Side-chain changes in a minibinder against FKBP9

The target is an FKBP-type domain of bovine peptidyl-prolyl cis-trans isomerase FKBP9: GDYLKYHYNASLLDGTLLDSTWNLGKTYNIVLGFGQVVLGMDMGLREMCVGEKRTVIIPPHLGYGEAGVDGEVPGSAVLVFDIELLELV

The starting design is a 67-residue minibinder: LPKLGPGEFLVILNEEKKRVRFIIFRKDGSIPELEVLISEEEEVAKQAPEDIRRIILKFLREYRRRQ

Co-folded model of the target and the binder:
């Protein structure tokens, strides 16, 4: 697994903002393929180049499923991630 | 209520290059990928199976509405 540092906005299909690294001035750091993000995100980050901007639209089975996350993500949610890759090691 | 979103597919969009990639999870276990230019939707429709073509065209219509 590659080590990735990136910015993202996460929203629902209707545009409702769920989370944003841009607002906090911090980056998100993960090792790809280690289950640190939902499966759809793990797949959507593959083969990104440094500096690339990408939108990944994730169906519920590749996200938080029918259950969602209480108080945060509704059940059966389609997720929209806007991503900018900053570093690849 | 807009119904833009994959039921059985992942969408990966590069807006700078105007390219979109679909990763499709079929019931037989195959996972075909199709990449299209947003401006050339007609060529994509000719190459895709009819059920997938309908999904692609619906996505592209909603994408353009949001622009």
């Amino acid at each position: 697994g590659d080590y990735l540092k990136y910015h993202y906005n996460a929203s629902l299909l209707d545009g409702t903002l769920l989370d944003s690294t841009w607002n906090l001035g911090k980056t998100y750091n993960i090792v790809l393929g280690f289950g640190q993000v939902v499966l759809g995100m793990d797949m959507g980050l593959r083969e990104m180049c440094v500096g690339e901007k990408r939108t990944v639209i994730i169906p519920p089975h590749l996200g938080y499923g029918e259950a969602g996350v209480d108080g945060e993500v509704p059940g059966s949610a389609v997720l929209v991630f806007d991503i900018e890759l900053l570093e690849l090691v | 209520l807009p119904k833009l979103g994959p039921g059985e597919f992942l969408v990966i969009l590069n807006e700078e290059k105007k390219r979109v990639r679909f990763i499709i999870f079929r019931k037989d276990g195959s996972i075909p990928e199709l990449e299209v230019l947003i401006s050339e939707e007609e060529e994509v429709a000719k190459q895709a199976p009819e059920d997938i073509r309908r999904i692609i065209l619906k996505f592209l219509r909603e994408y353009r509405r949001r622009q």

The binder's first strand pairs with a target strand, its Val11 and Leu13 making backbone hydrogen bonds to target Ile57 and Thr55. Binder Leu10 lies in a largely nonpolar patch formed by target Gly40, Met43, Val56, Ile58 and Leu62, and binder Ile12 meets target Gly44 and Arg54. From the binder's second strand, Ile23 and Phe25 reach target Met43, while Phe59 in its second helix rests against target Ile57.

All structures and binding outcomes here are computed predictions, with no experimental measurement behind them. Each trial starts from the best design so far, the incumbent, and is judged against it.

The first trial changes binder Phe9 to Leu, Ile12 to Val and Leu13 to Ala, and predicted binding is reduced. Val12 keeps target Arg54 but trades Gly44 for Val56, Ala13 retains only the backbone bond to target Thr55, and position 9 stays peripheral. Trimming this strand may cost buried surface, though no single change can be blamed.

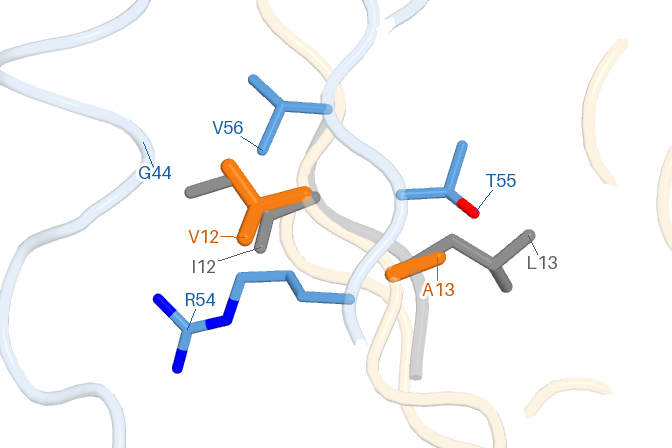
Binder Ile12 to Val and Leu13 to Ala, with old side chains gray, new ones orange, and target Gly44, Arg54, Thr55 and Val56 blue. Throughout, dashed lines are the polar contacts of just the one model drawn; the text counts only contacts that most of the models share.

Changing binder Phe59 to Arg sharply reduces predicted binding. The ring lay against target Ile57, and the variant cannot be placed reliably on the target. A long, charged side chain is plausibly a poor neighbour for this nonpolar surface.

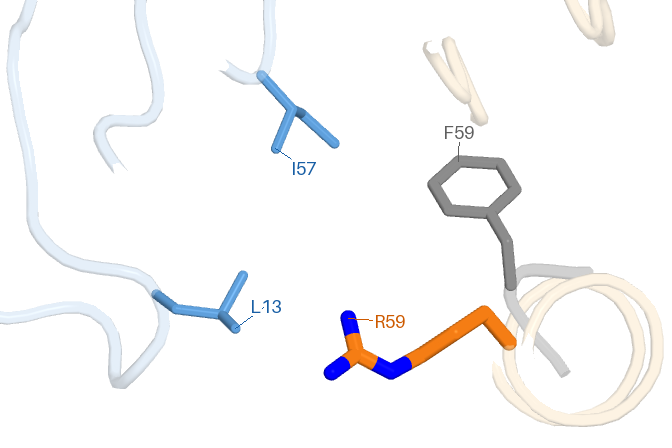
Binder Phe59 to Arg, with the variant laid onto the earlier pose beside target Leu13 and Ile57.

With binder Pro6 to Ser, predicted binding is essentially unchanged. This loop proline only grazes target Pro59, Pro60 and Val78, and serine makes no lasting contact, so there seems little to lose. The starting design remains the incumbent.

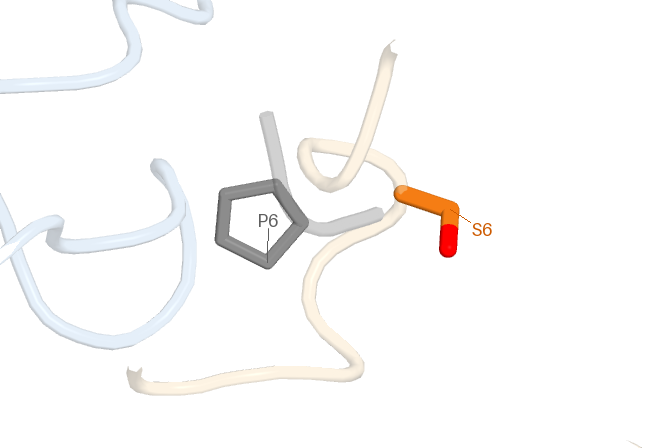
Binder Pro6 to Ser, with the old binder laid onto the new pose and no target residue near enough to draw.

Next comes Ile55 to Ala in the binder's second helix, and predicted binding is improved. Neither side chain touches the target steadily, but binder Glu8 now lies against target His61 and hydrogen-bonds to it. A smaller residue may let the binder settle differently, although the local contacts do not explain the gain. Ala55 is carried forward.

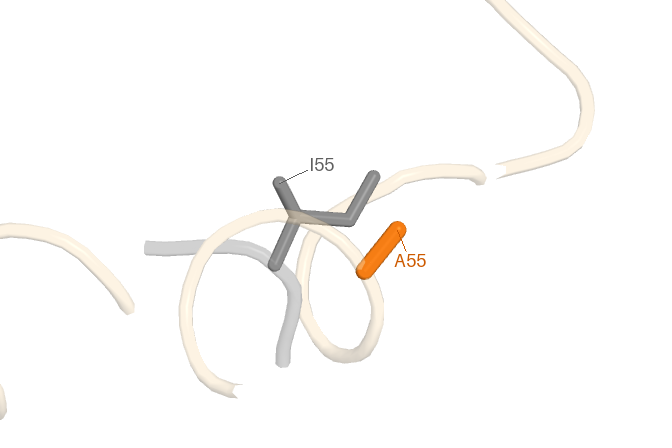
Binder Ile55 to Ala, with no target residue near enough to draw.

Binder Leu4 to Tyr, Leu10 to Tyr and Arg21 to Asp together reduce predicted binding greatly. In the incumbent, Leu4 touches target Pro59 from a loop, Leu10 occupies the nonpolar patch, and Arg21 on the second strand forms a salt bridge with target Glu47. The variant has no dependable pose. Crowding the patch and putting an acid near Glu47 are both possible causes.

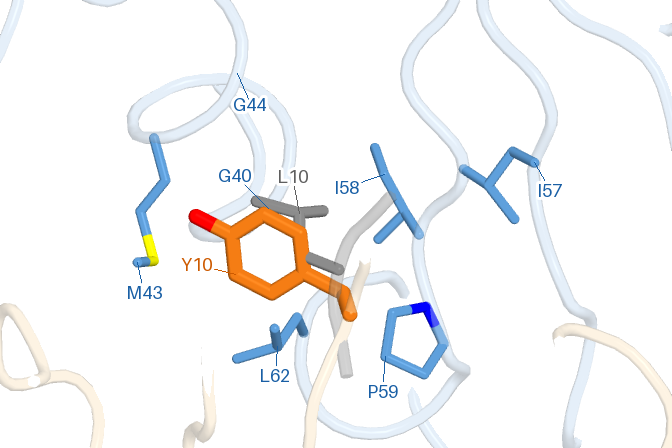
Binder Leu10 to Tyr among target Gly40, Met43, Gly44, Ile57, Ile58, Pro59 and Leu62.

When binder Leu10 to Trp is made alone, predicted binding is greatly reduced. Leucine's fit among target Gly40, Met43, Val56, Ile58 and Leu62 gives way to an uncertain placement of the whole binder. Tryptophan is also hydrophobic, so its bulk and rigid shape are the likely trouble.

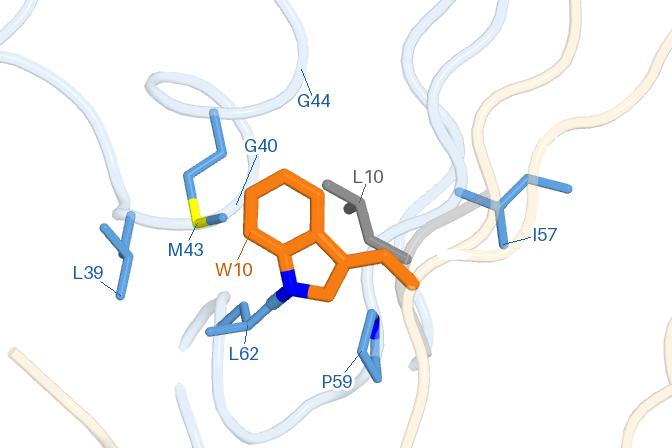
Binder Leu10 to Trp, with target Leu39, Gly40, Met43, Gly44, Ile57, Pro59 and Leu62.

Binder Ile12 to Asn reduces predicted binding. Asparagine stays against target Arg54 and hydrogen-bonds to the backbone of Gly44, but binder Leu10 loses touch with target Met43 and Ile58. The new bond apparently does not repay the lost nonpolar contact and the cost of stripping water from an amide.

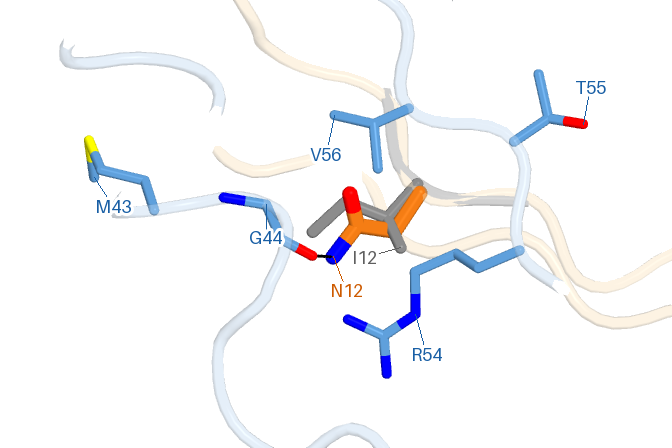
Binder Ile12 to Asn beside target Met43, Gly44, Arg54, Thr55 and Val56.

Shortening binder Glu8 to Asp, on the first strand, leaves predicted binding about the same. Aspartate keeps the hydrogen bond to target His61 while giving up the packing against Pro59 and His61, which suggests that this packing contributes little. The incumbent keeps Glu8.

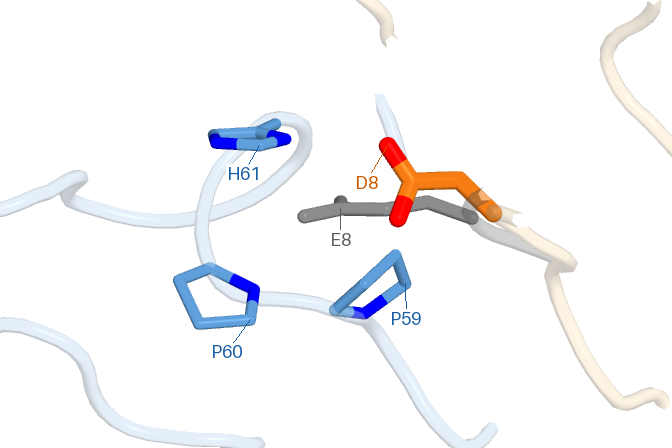
Binder Glu8 to Asp near target Pro59, Pro60 and His61.

The next trial combines binder Glu8 to Lys, Phe9 to Ile and Ile12 to Gly. Predicted binding is strongly reduced, and no trustworthy pose emerges. Lysine replaces the acidic partner of target His61, while glycine removes the side chain that met target Gly44 and Arg54 and tends to loosen a strand. Either could matter more than the lightly engaged position 9, but the trial cannot separate them.

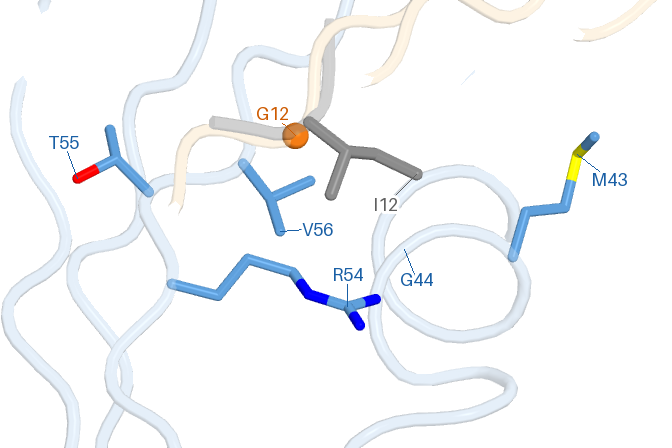
Binder Ile12 to Gly, with target Met43, Gly44, Arg54, Thr55 and Val56.

Tyr63 to Thr, in the binder's second helix, brings a large reduction in predicted binding. Tyrosine leans on target Ile57, and without it the binder's position becomes uncertain. Threonine is probably too short to cover that surface, and its branched side chain is less suited to a helix.

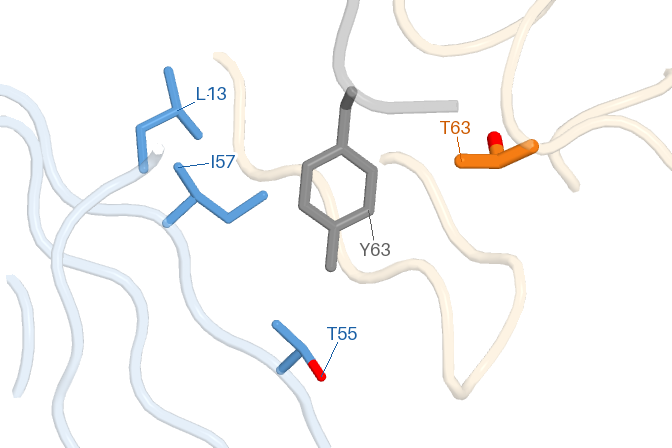
Binder Tyr63 to Thr, with the variant laid onto the earlier pose beside target Leu13, Thr55 and Ile57.

With binder Leu10 to Gln, predicted binding is greatly reduced. Glutamine stays in the patch and hydrogen-bonds to the backbone of target Gly40, but lacks leucine's contacts with Met43 and Ile58. Taken with the aromatic variants, this suggests that the site needs both moderate size and nonpolar character.

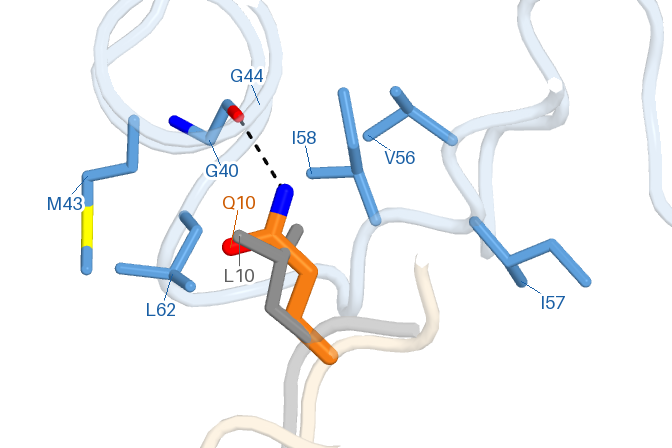
Binder Leu10 to Gln among target Gly40, Met43, Gly44, Val56, Ile57, Ile58 and Leu62.

Changing binder Leu13 to Lys reduces predicted binding. The backbone bond to target Thr55 survives, but the packing against it goes. Elsewhere binder Arg66 gains the target's own Leu13, while binder Arg21 loses its salt bridge and Ile23 leaves target Met43. A charge on this strand may unsettle the interface beyond its immediate neighbours.

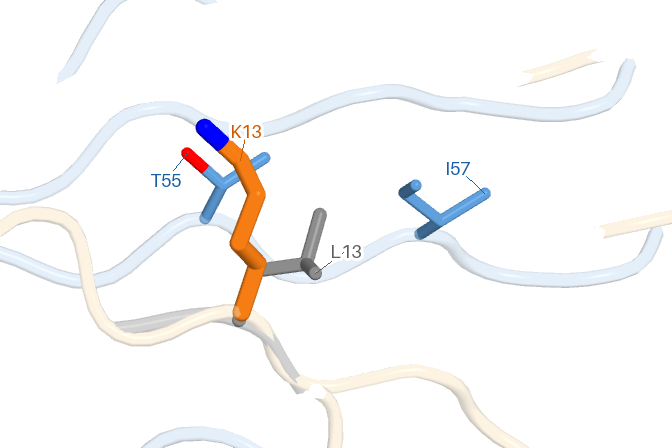
Binder Leu13 to Lys opposite target Thr55 and Ile57.

Binder Phe9 to Leu, Ile12 to Trp and Phe25 to Leu are tried together, and predicted binding is sharply reduced. With no reliable pose, only the old contacts offer clues. Tryptophan may be too large for the space by target Gly44 and Arg54, and leucine may not cover target Met43 and Leu62 as Phe25 does.

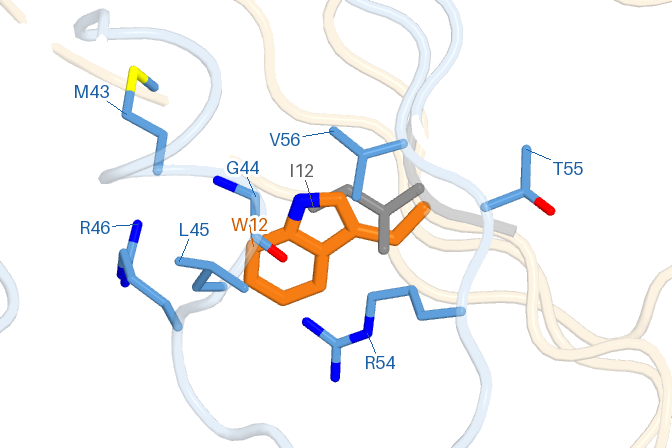
Binder Ile12 to Trp, with target Met43, Gly44, Leu45, Arg46, Arg54, Thr55 and Val56.

Binder Phe59 to Gln greatly improves predicted binding. The contact at this position moves from target Ile57 to target Leu13, which binder Glu62 now also touches, and binder Leu4 gains target His61 and Leu62. A neutral, flexible side chain may let the helix seat itself in a way that neither the ring nor arginine allows. Gln59 joins Ala55 in the incumbent.

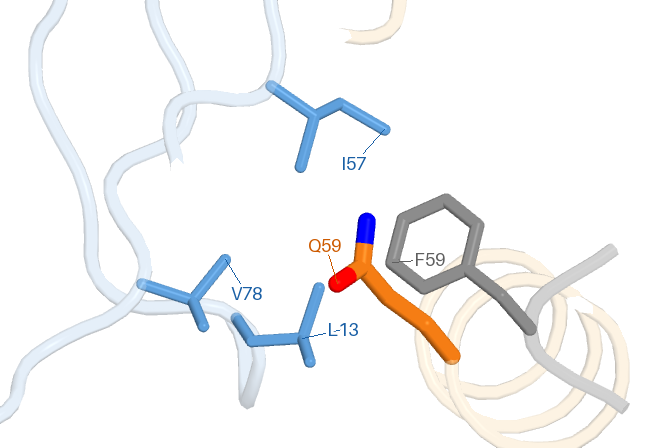
Binder Phe59 to Gln near target Leu13, Ile57 and Val78.

After binder Val11 to Met, Phe25 to Trp and Gln59 to Tyr, predicted binding is reduced. Met11 and Trp25 keep their predecessors' partners, and Tyr59 reaches target Ile57 and Val78 as well as Leu13, so the contacts do not explain the loss. It would fit a ring being less welcome than glutamine at position 59, but the other changes may contribute.

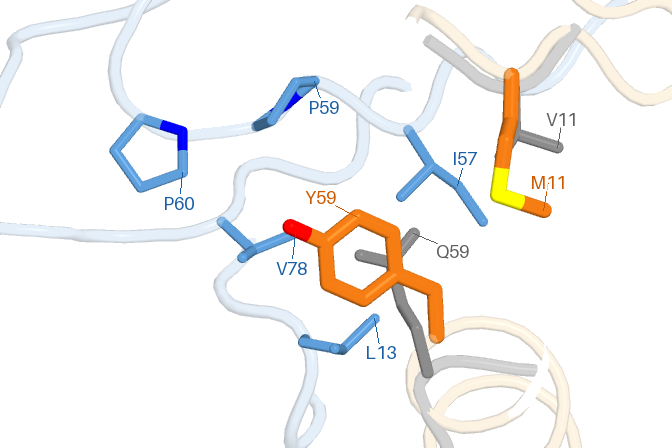
Binder Gln59 to Tyr and Val11 to Met, with target Leu13, Ile57, Pro59, Pro60 and Val78.

Combining binder Val11 to Leu, Tyr63 to Met and Arg66 to Tyr strongly reduces predicted binding and leaves the pose unresolved. In the incumbent, Val11 pairs with target Ile57, Tyr63 spans target Leu13, Thr55, Ile57 and Val80, and Arg66, further along the helix, hydrogen-bonds to target Ser11. Losing the broad tyrosine ring is a reasonable suspect, given the threonine result, though it is not isolated here.

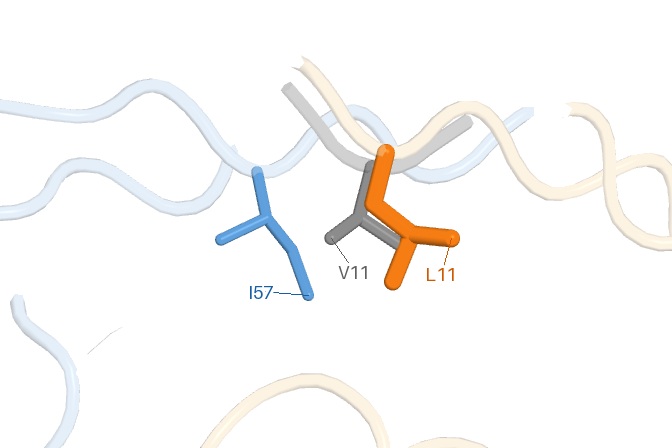
Binder Val11 to Leu beside target Ile57.

With binder Pro2 to Phe, Leu4 to Gln and Asn14 to Trp, predicted binding is much reduced. Before the changes, the loop residues Pro2 and Leu4 cover target Leu39, His61 and Leu62, and Asn14 on the first strand hydrogen-bonds to target Glu52. The variant cannot be positioned with confidence, and disturbing either the loop or that bond could be responsible.

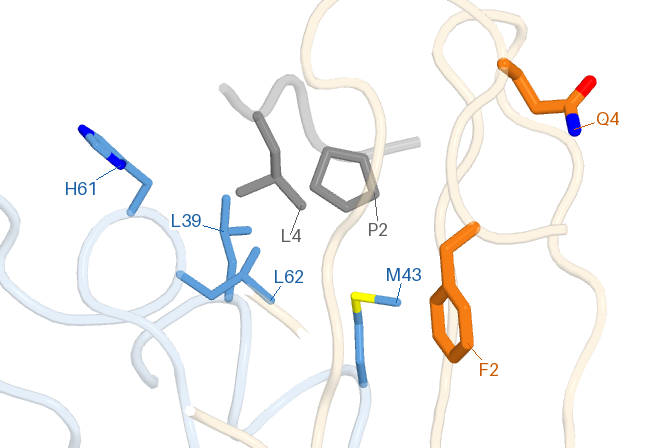
Binder Pro2 to Phe and Leu4 to Gln, with the variant laid onto the earlier pose beside target Leu39, Met43, His61 and Leu62.

Binder Phe9 to Tyr, Leu13 to Ile and Leu34 to Val together improve predicted binding. Tyr9 still only brushes target Ile57 and Pro59, Ile13 keeps the backbone bond to target Thr55 without leucine's packing, and position 34 on the third strand makes no steady contact either way. The binder shifts, bringing its Asp51 and Ile52 onto target Val78 and its Ile52 onto Pro59, while its Leu4 leaves target His61 and Leu62 and its Gln59 leaves target Leu13. The gain may come from this reseating, and all three changes are kept without any one earning the credit.

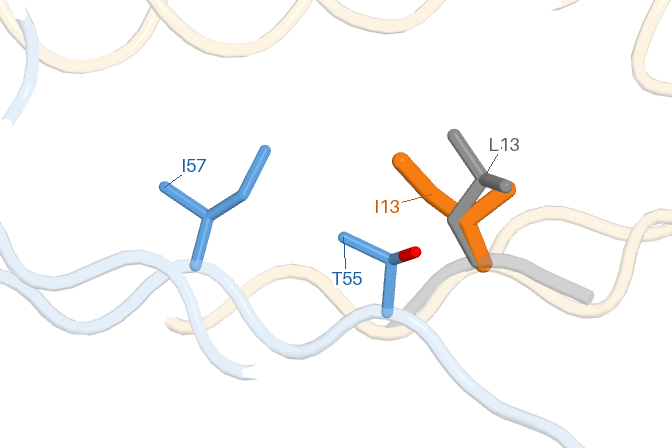
Binder Leu13 to Ile opposite target Thr55 and Ile57.

This incumbent is the best design of the series, carrying Tyr9, Ile13, Val34, Ala55 and Gln59. Its interface is confidently modelled, and its predicted binding is greatly improved over the start: LPKLGPGEYLVIINEEKKRVRFIIFRKDGSIPEVEVLISEEEEVAKQAPEDIRRAILKQLREYRRRQ

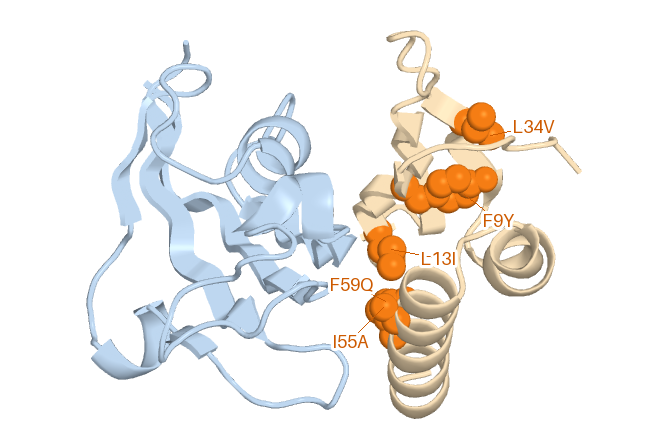
The final complex, with the target pale blue, the binder pale orange and side chains that differ from the start as orange spheres.

Against this target, the predictions favor a binder strand that pairs through positions 11 and 13 with target Ile57 and Thr55 and presents medium-sized aliphatic side chains. Binder Leu10 is the clearest case, since both bulky and polar replacements are very costly. Isoleucine is preferred at position 12, and leucine or isoleucine serves at 13, where lysine is disfavored. A new hydrogen bond at 10 or 12 does not make up for nonpolar fit. Around this core, the best design keeps binder Phe25 against target Met43 and Leu62, an acid at position 8 by target His61, and polar links from binder Asn14 and Arg21 to target Glu52 and Glu47, although positions 14, 21 and 25 are never changed alone.

On the binder's second helix, the predictions favor a small residue at 55, which ends up against target Ile57, a neutral glutamine at 59, which ends up against target Thr55, and tyrosine at 63. They argue against arginine at 59, against shortening Tyr63, and against assuming that a larger hydrophobic side chain will always suit this surface better.